# Antibody variants against a bacterial HicA family toxin

The antibody Fv in this series covered a patch of β-strands and a short connecting loop on its target, a HicA family toxin from a bacterial type II toxin-antitoxin system. The strands presented hydrophobic side chains alongside arginines and threonines, while the loop was polar and acidic.

Target sequence: MPSLPRINHQRAIKAFEKAGFRIVRQGKHITMTDGDHILTIPRANPINAYTMGTIIKGAGMSIEEFKKLL

Starting design: VH: EVQLVQSGAEVKKPGSSVKVSCKASGGTFRNYYTSWVRQAPGQGLEWMGGIFLKFGFINYAQKFQGRVTITADESTSTAYMELSSLRSEDTAVYYCARTIKNYLTSIDSWGQGTLVTVSS VL: NFMLTQPHSVSESPGKTVTISCTRSSGSIGSNSVYWYQQRPGSAPTTVIYRNDKRPSGVPDRFSGSIDSSSNSASLTISGLKTEDEADYYCQSWDNSFVSNVFGGGTKLTVL

Modelled complex:
């Protein structure tokens, strides 16, 4: 995988907020949406890299686009 | 191809409740957002709420908060909308609608509609 | 919730072009994608534009969508009008503040 920094769920949330996502539910996982896409972010430190890649793809972003928001 | 088949027309008295079903064929039910939209005679479309099992997400239009309950049965691929404390102005065709996989707003399928008539 | 305001009705002749507007009352039209639905009499709606300007498979390329930030509106444009285009048209967008969908009031298109 292209190097994706090891990040926790709080940094991931912040990055997705910059991409226009907002939290809509905070349970065992954090649910966010931009009105088109919907994501689930696990509460982890760090988030597994494969899982993180899957979330980014589900947001309609490339890993490179996401990294710009960190 | 996805088909959404709704339950039949209902006639209800004021103060009662109605529960409309929407059975989906095609796709794994939990991967889709199913929402409910109603249309009073001669009026426009009015969004009521929806359910997305994959994300544990249920949301309601503010207007219907407290009167509408949306549920689903994954084993039968069926969504339900229950509207309580019915009034004559709740007379409408009630549609279910389903988004494309994993989307919240990209509707690609609509049910045939269920006429609910509220009369004294 | 914000409102999406559409003209109540529009009319135009076969072969001509019509534009149906959808103006957002508060917040930016660009904050969330706009969707367009066609509803023929007695039928359920069908999607003609998704995510501002994209057409589902089977929708003719004479249907197009656009966003205008300066007027805070979206538009559905139908060129080469056909009598079969006579229908009601609704815009829709997501409201972040209320975590809900909003439909426009609808526009009756008459093809004369």
């Amino acid at each position: 995988m292209p190097s994706l920094p090891r990040i926790n769920h709080q940094r991931a949330i912040k990055a997705f907020e910059k991409a226009g996502f907002r939290i809509v539910r905070q349970g065992k996982h954090i649910t966010m949406t931009d009105g088109d896409h919907i994501l689930t972010i696990p509460r982890a430190n760090p988030i597994n890299a494969y899982t993180m890649g899957t979330i980014i793809k589900g947001a309609g972003m490339s890993i490179e686009e996401f990294k710009k928001l960190l | 191809e996805v088909q959404l088949v709704q339950s039949g027309a209902e006639v209800k008295k004021p103060g009662s409740s109605v529960k409309v079903s929407c059975k989906a064929s095609g796709g794994t039910f939990r991967n889709y957002y199913t929402s409910w939209v109603r249309q009073a005679p001669g009026q426009g479309l009015e969004w009521m709420g929806g359910i997305f099992l994959k994300f544990g997400f249920i949301n309601y239009a503010q207007k219907f908060q407290g009167r509408v309950t949306i549920t689903a049965d994954e084993s039968t691929s069926t969504a339900y909308m229950e509207l309580s404390s019915l009034r004559s102005e709740d007379t409408a065709v009630y549609y279910c609608a389903r988004t494309i996989k994993n989307y919240l707003t990209s509707i690609d399928s609509w049910g045939q509609g269920t006429l609910v008539t509220v009369s004294s | 919730n914000f409102m999406l305001t559409q003209p109540h009705s529009v009319s135009e002749s076969p072969g001509k072009t019509v534009t149906i507007s959808c103006t957002r009352s508060s917040g930016s039209i660009g904050s969330n994608s706009v969707y367009w639905y066609q509803q023929r009499p007695g039928s359920a709606p069908t999607t003609v534009i998704y995510r501002n300007d994209k057409r589902p498979s089977g929708v003719p390329d004479r249907f197009s969508g656009s966003i205008d930030s300066s007027s805070n509106s979206a538009s559905l444009t139908i060129s080469g009008l056909k009598t079969e285009d006579e229908a009601d048209y609704y815009c829709q967008s997501w409201d972040n503040s209320f975590v809900s969908n909003v439909f426009g009031g609808g526009t009756k298109l008459t093809v004369l």

All structures and effects on binding described here came from a model that predicts structure, and none was measured at the bench. Residues are numbered sequentially along each chain, without an antibody numbering scheme.

At the start, CDR-H2 lay over the strands, with heavy-chain F52, F55 and F57 gathered around target I38. The target loop, D34 to H37, was met by CDR-H3 and by light-chain N32, S33, Y35 and W94. Light-chain N96 and V99 rested against target R22 and V24, respectively.

## 1. Heavy-chain T105H

Heavy-chain T105H, in CDR-H3, ranked lower than the starting design. The threonine had hydrogen-bonded to target D36 and to the backbone of target G35. The histidine variant could not be placed reliably, so its contacts were unknown, but an imidazole ring was probably a poor substitute for a short hydroxyl side chain so close to the loop. The starting sequence remained the working design.

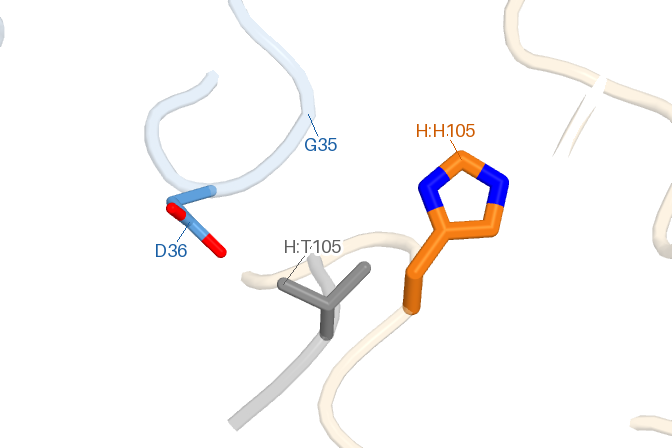
Heavy-chain T105H, with the old side chain in gray, the new one in orange, and target G35 and D36 in blue. Here and below, any dashes link polar atoms that lie close in one sampled model; only those that persist from model to model count as bonds in the text.

## 2. Heavy-chain G56E

With heavy-chain G56E, in CDR-H2, predicted affinity rose. The glycine had reached target R25 only through a backbone hydrogen bond. Glutamate kept that bond and added a salt bridge to the same arginine. Pairing opposite charges without disturbing the backbone contact was a plausible source of the gain, although simply replacing a flexible glycine may also have helped. The change was carried into the working design.

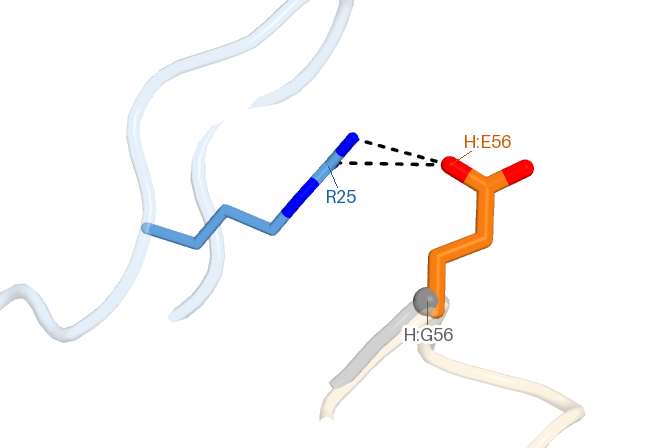
Heavy-chain G56E beside target R25.

## 3. Heavy-chain L104R

Heavy-chain L104R ranked far below the working design. This CDR-H3 leucine had leaned on target T33 while its main chain hydrogen-bonded to the main chain of target D36. No dependable arrangement emerged for the arginine variant. A long, charged side chain may have been hard to accommodate where a compact hydrophobic one had sat, and the leucine stayed.

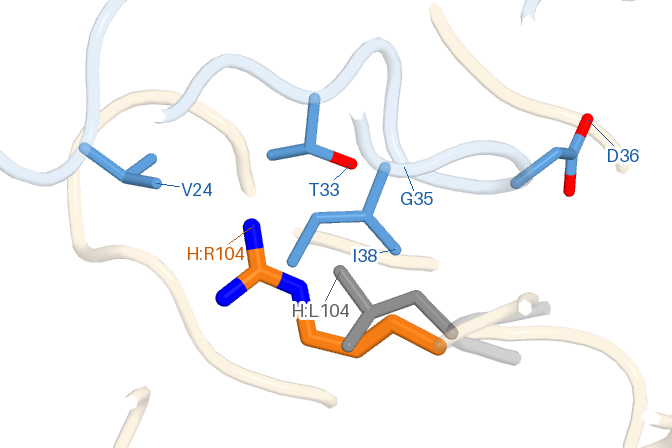
Heavy-chain L104R, superimposed on the earlier design's pose, with target V24, T33, G35, D36 and I38.

## 4. Heavy-chain T105H

Heavy-chain T105H came up again, now alongside heavy-chain E56, and predicted affinity fell steeply. In the working design, the threonine lay against target G35 as well as hydrogen-bonding to its backbone and to target D36. The model was again unsure how the variant sat. Losses in both backgrounds suggested that the trouble lay in the local fit of histidine.

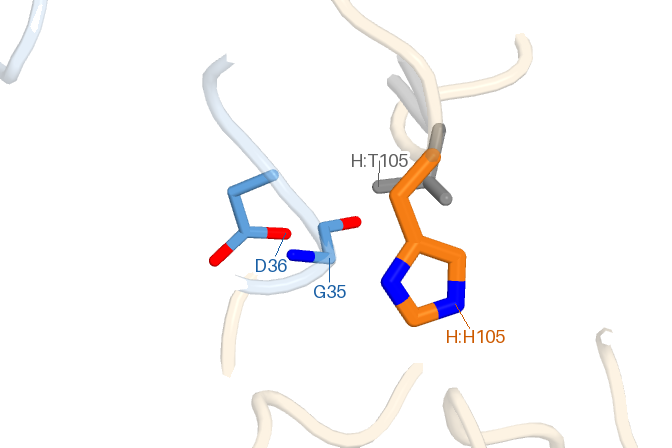
Heavy-chain T105H next to target G35 and D36.

## 5. Heavy-chain F57M

The CDR-H2 change heavy-chain F57M ranked much lower. Phenylalanine had covered target V24 and I38, a hydrophobic patch on the strands, whereas the methionine variant had no trustworthy placement. Methionine is also nonpolar, so the result suggested that the patch needed the broad, rigid face of a ring as well as hydrophobicity.

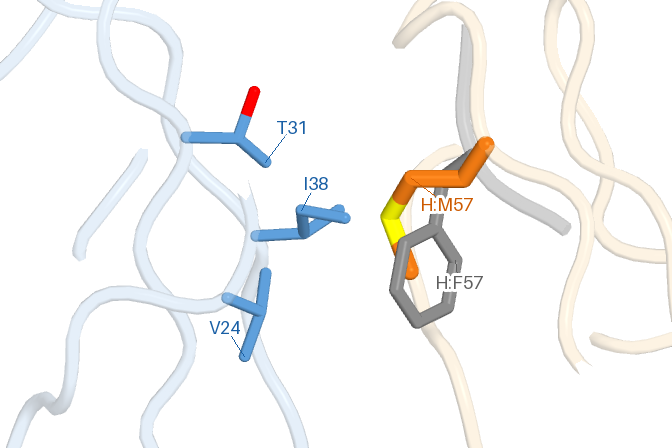
Heavy-chain F57M with target V24, T31 and I38.

## 6. Heavy-chain L104N

Heavy-chain L104N brought a large fall in predicted affinity. Leucine's contact with target T33 and its main-chain bond to target D36 gave way to a structure too uncertain to interpret. Asparagine is close to leucine in size, so bulk alone could not account for both this step and the arginine. Their shared polarity pointed to a need for hydrophobic packing here.

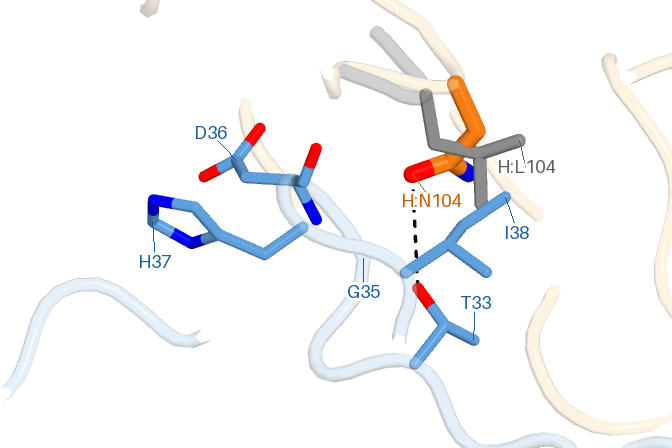
Heavy-chain L104N among target T33, G35, D36, H37 and I38.

## 7. Heavy-chain F57Y

Adding a hydroxyl through heavy-chain F57Y lowered the ranking. Tyrosine still lay across target V24 and I38, as phenylalanine had. Elsewhere, light-chain N96 gained a backbone hydrogen bond to target R22, and light-chain W94 lost contact with target T33. Keeping a ring cost less than methionine had, but the hydroxyl may have suited the nonpolar patch poorly or nudged the Fv out of position. Phenylalanine was retained.

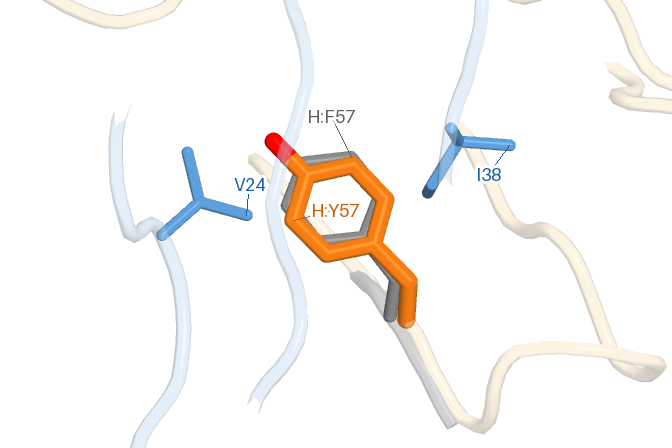
Heavy-chain F57Y beside target V24 and I38.

## 8. Heavy-chain E56W

After heavy-chain E56W, predicted affinity was essentially unchanged. Glutamate's salt bridge and backbone hydrogen bond to target R25 disappeared, and tryptophan only grazed that arginine. Meanwhile, light-chain R51 came into contact with target D36.

The salt bridge was therefore dispensable, which qualified the reading of step 2. Either side chain may have steadied CDR-H2 better than glycine, or the new light-chain contact may have offset the loss. The working design kept glutamate.

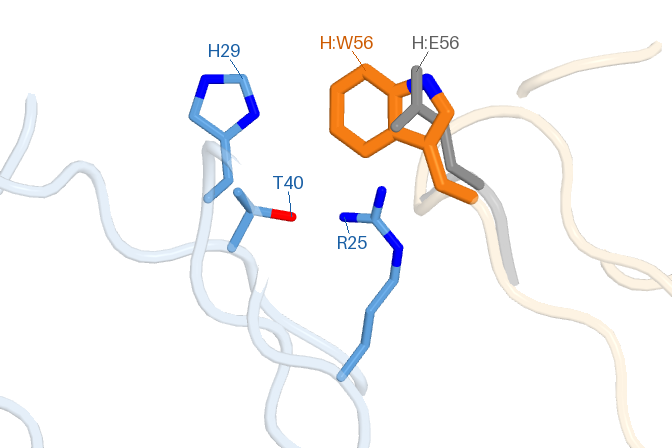
Heavy-chain E56W with target R25, H29 and T40.

## 9. Light-chain Y35R

Light-chain Y35R, in CDR-L1, ranked lower than the working design. Tyrosine's hydrogen bond to target D36 became a salt bridge, while across the interface heavy-chain F57 lost its contact with target I38. A charge pair must repay the cost of shedding water, and this one may also have shifted the binder at the expense of hydrophobic packing.

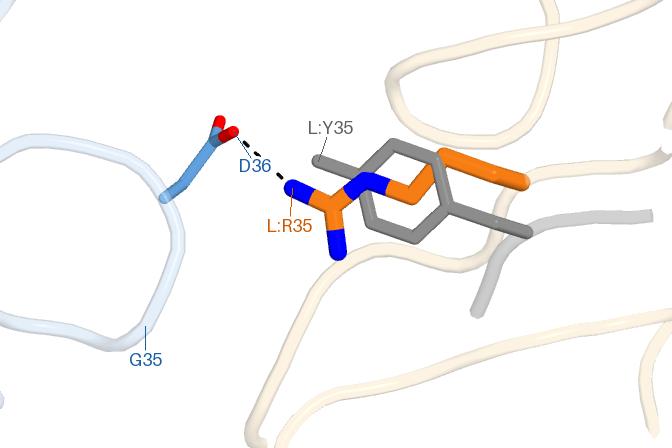
Light-chain Y35R near target G35 and D36.

## 10. Light-chain N96G

With light-chain N96G, in CDR-L3, predicted affinity fell sharply. The asparagine had no consistent target contact in the working design, and the glycine variant could not be positioned with any certainty, so the contacts did not explain the loss. Glycine may have loosened the loop that presented light-chain W94 and V99 to the target.

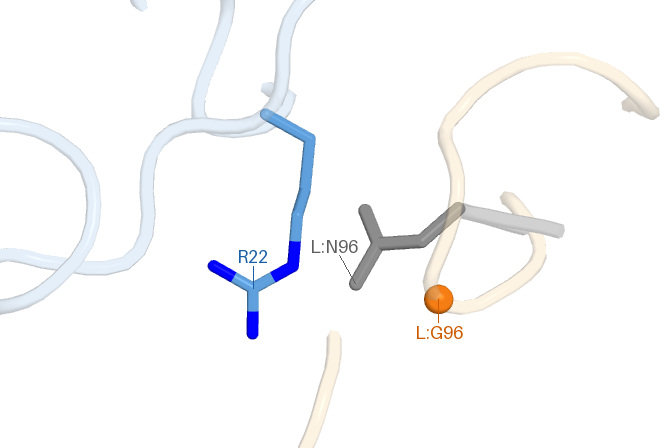
Light-chain N96G and target R22.

## 11. Heavy-chain T105Y

Heavy-chain T105Y ranked far lower. Threonine had fitted against target G35 and hydrogen-bonded to both that residue and target D36, but the tyrosine variant yielded no reliable complex. Tyrosine also carries a hydroxyl, though much farther from the backbone. Together with the histidine results, this suggested that the site had room only for a small side chain.

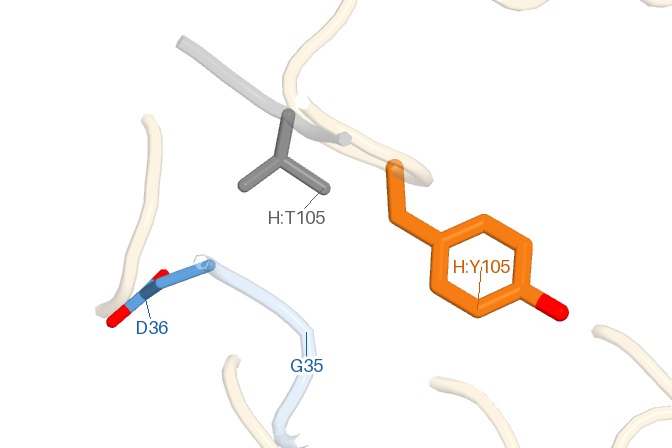
Heavy-chain T105Y with target G35 and D36.

## 12. Light-chain N96E

Light-chain N96E ranked about level with the working design and was not carried forward. Where asparagine had lacked a lasting contact, glutamate merely brushed target R22, forming no salt bridge despite the opposite charges. Heavy-chain L104 also picked up a contact with target G35. Tolerance of glutamate but not glycine was consistent with a position that mattered mainly for loop shape.

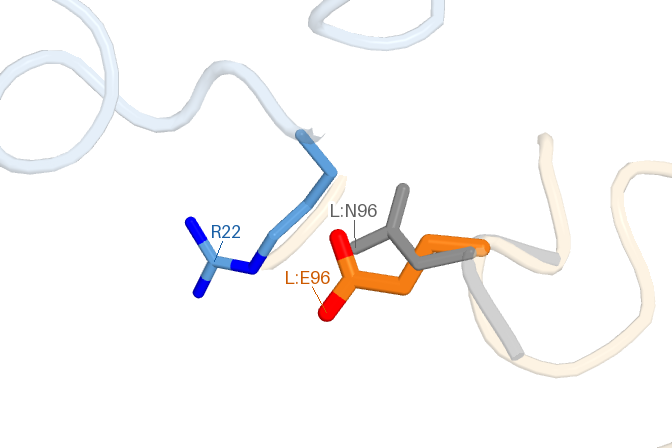
Light-chain N96E beside target R22.

## 13. Light-chain S33N

Light-chain S33N, in CDR-L1, left predicted affinity about where it was. Asparagine took over serine's hydrogen bond to target D36, as an amide can donate to a carboxylate much as a hydroxyl does. Light-chain W94 lost its contact with target T33 at no evident net cost, hinting that the same loss was not the main problem in step 7. Serine stayed in the working design.

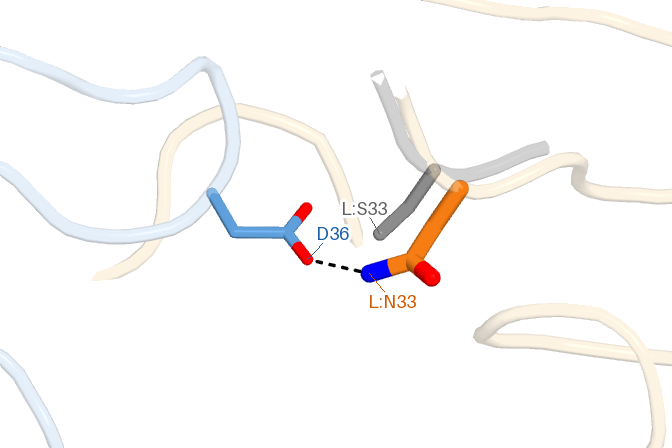
Light-chain S33N next to target D36.

## 14. Heavy-chain F55V

When heavy-chain F55V shortened a CDR-H2 side chain, predicted affinity fell. In the working design, phenylalanine had rested on target I38 and L39. Valine touched target T31, I38 and T40 instead, and heavy-chain N102 gained a main-chain hydrogen bond to the backbone of target I38. These new contacts apparently did not make up for the ring's broad surface and its reach to target L39.

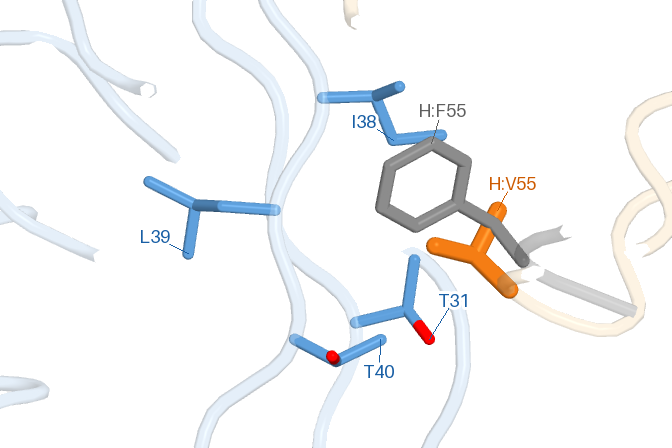
Heavy-chain F55V with target T31, I38, L39 and T40.

## 15. Light-chain S97Q

Light-chain S97Q made no appreciable difference to the ranking. Neither serine nor glutamine engaged the target consistently from this CDR-L3 position, so exchanging one neutral polar side chain for another probably left the interface undisturbed. The change was not kept.

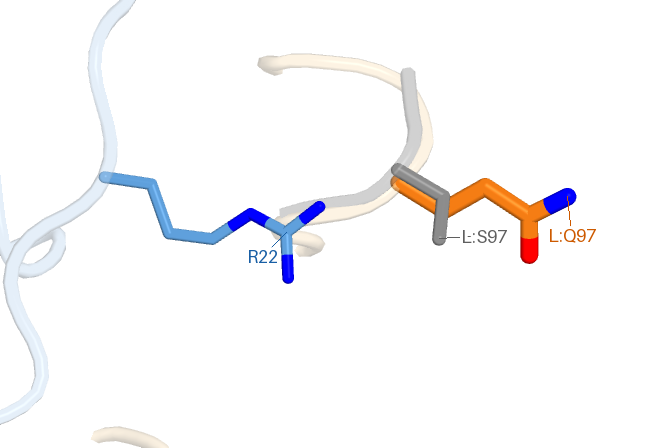
Light-chain S97Q and target R22.

## 16. Heavy-chain Y103R

Heavy-chain Y103R, in CDR-H3, ranked higher and joined heavy-chain E56 in the working design. Like tyrosine, arginine lay along target D36 and H37 and hydrogen-bonded to the histidine, but it also formed a salt bridge with the aspartate.

The surrounding contacts rearranged. Heavy-chain L104 settled against target D36, and heavy-chain T105 gained a backbone hydrogen bond to that residue while losing its bond to the backbone of target G35. Light-chain S33 and Y35 both gave up their hydrogen bonds to target D36, leaving it mainly to CDR-H3. Arginine probably helped here, unlike in step 9, because it added a complementary charge while preserving the existing packing.

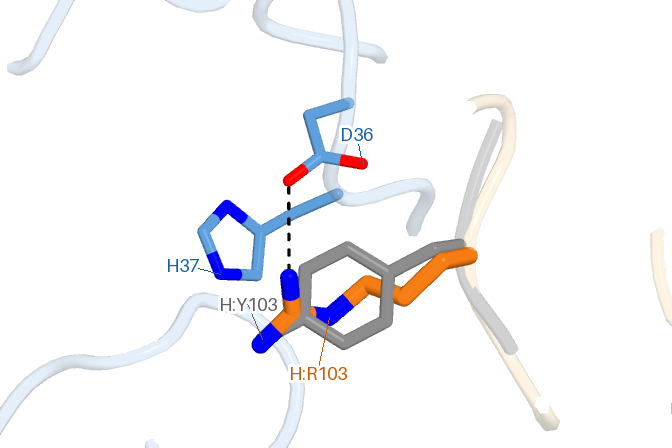
Heavy-chain Y103R beside target D36 and H37.

## 17. Light-chain Y35P

Light-chain Y35P ranked far below the new working design. By now the tyrosine made only glancing contact with target D36, and proline had no persistent contact, a difference too small to explain the result. Proline restricts the backbone and lacks an amide hydrogen, so it may have distorted the end of CDR-L1. Losing the ring may also have removed support for neighbouring loops.

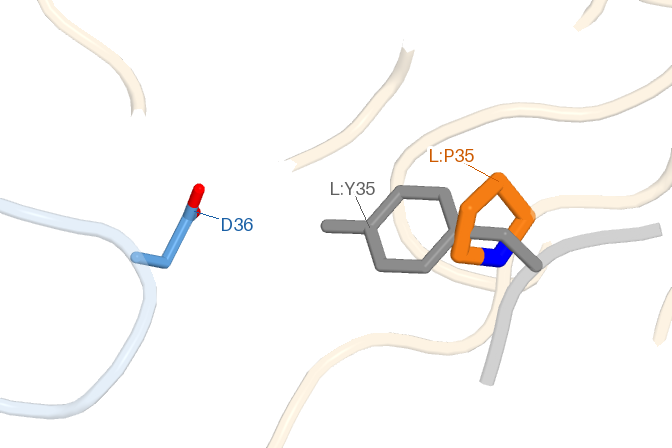
Light-chain Y35P with target D36.

## 18. Heavy-chain F55Y

With heavy-chain F55Y, predicted affinity fell, and phenylalanine was kept. Tyrosine preserved the packing against target I38 and L39, but the backbone hydrogen bond that this position had been making to target T31 was lost. So was the backbone bond from heavy-chain T105 to target D36. Accommodating the hydroxyl may have displaced the binder a little. Since valine had also ranked lower, the site seemed to prefer a full-sized, nonpolar ring.

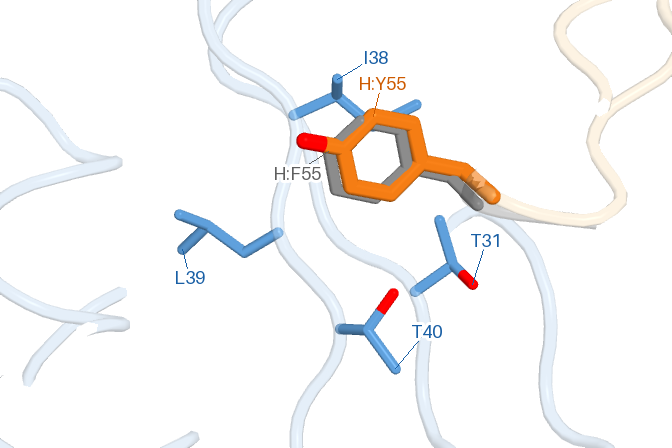
Heavy-chain F55Y near target T31, I38, L39 and T40.

## The final design

The best design of the series carried heavy-chain G56E/Y103R with an unchanged light chain. It ranked far higher than the start, and its interface was predicted with moderate confidence.

Final design: VH: EVQLVQSGAEVKKPGSSVKVSCKASGGTFRNYYTSWVRQAPGQGLEWMGGIFLKFEFINYAQKFQGRVTITADESTSTAYMELSSLRSEDTAVYYCARTIKNRLTSIDSWGQGTLVTVSS VL: NFMLTQPHSVSESPGKTVTISCTRSSGSIGSNSVYWYQQRPGSAPTTVIYRNDKRPSGVPDRFSGSIDSSSNSASLTISGLKTEDEADYYCQSWDNSFVSNVFGGGTKLTVL

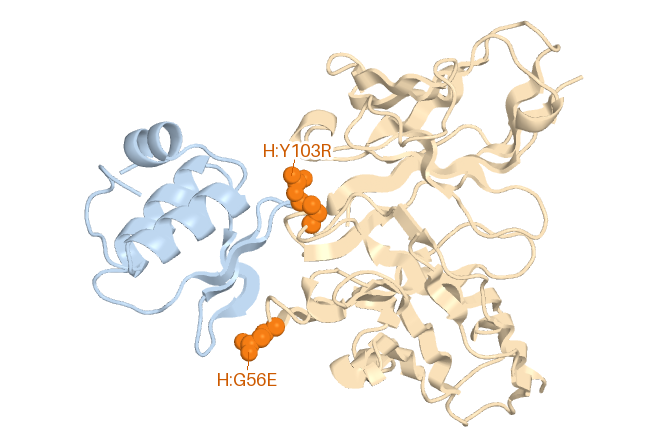
The whole final complex, with the target in pale blue, the binder in pale orange, and the side chains of heavy-chain G56E/Y103R as orange spheres.

## What the predictions favored

Over the strands, the predictions favored nonpolar aromatic rings on target V24, I38 and L39. Phenylalanine ranked best among the residues tried at heavy-chain 55 and 57, where even tyrosine was a setback. At heavy-chain 56, glutamate paired with target R25 and outranked glycine, although tryptophan served about as well.

At the target loop, they favored a CDR-H3 closely fitted around target D36: arginine at heavy-chain 103 for charge and packing, hydrophobic leucine at 104, and a small, hydrogen-bonding threonine at 105. Heavy-chain F52 and light-chain N32, W94 and V99 completed the interface but were never varied. Light-chain 33, 96 and 97 each tolerated a different polar side chain.

The changes to avoid, judged by predicted affinity, were above all polar replacements at heavy-chain 104, rings at heavy-chain 105 and loss of the ring at heavy-chain 57. Glycine at light-chain 96 and proline at light-chain 35 were also very costly despite little direct contact, and arginine at light-chain 35 ranked lower even with a salt bridge. Complementary charges were favored where the surrounding packing survived.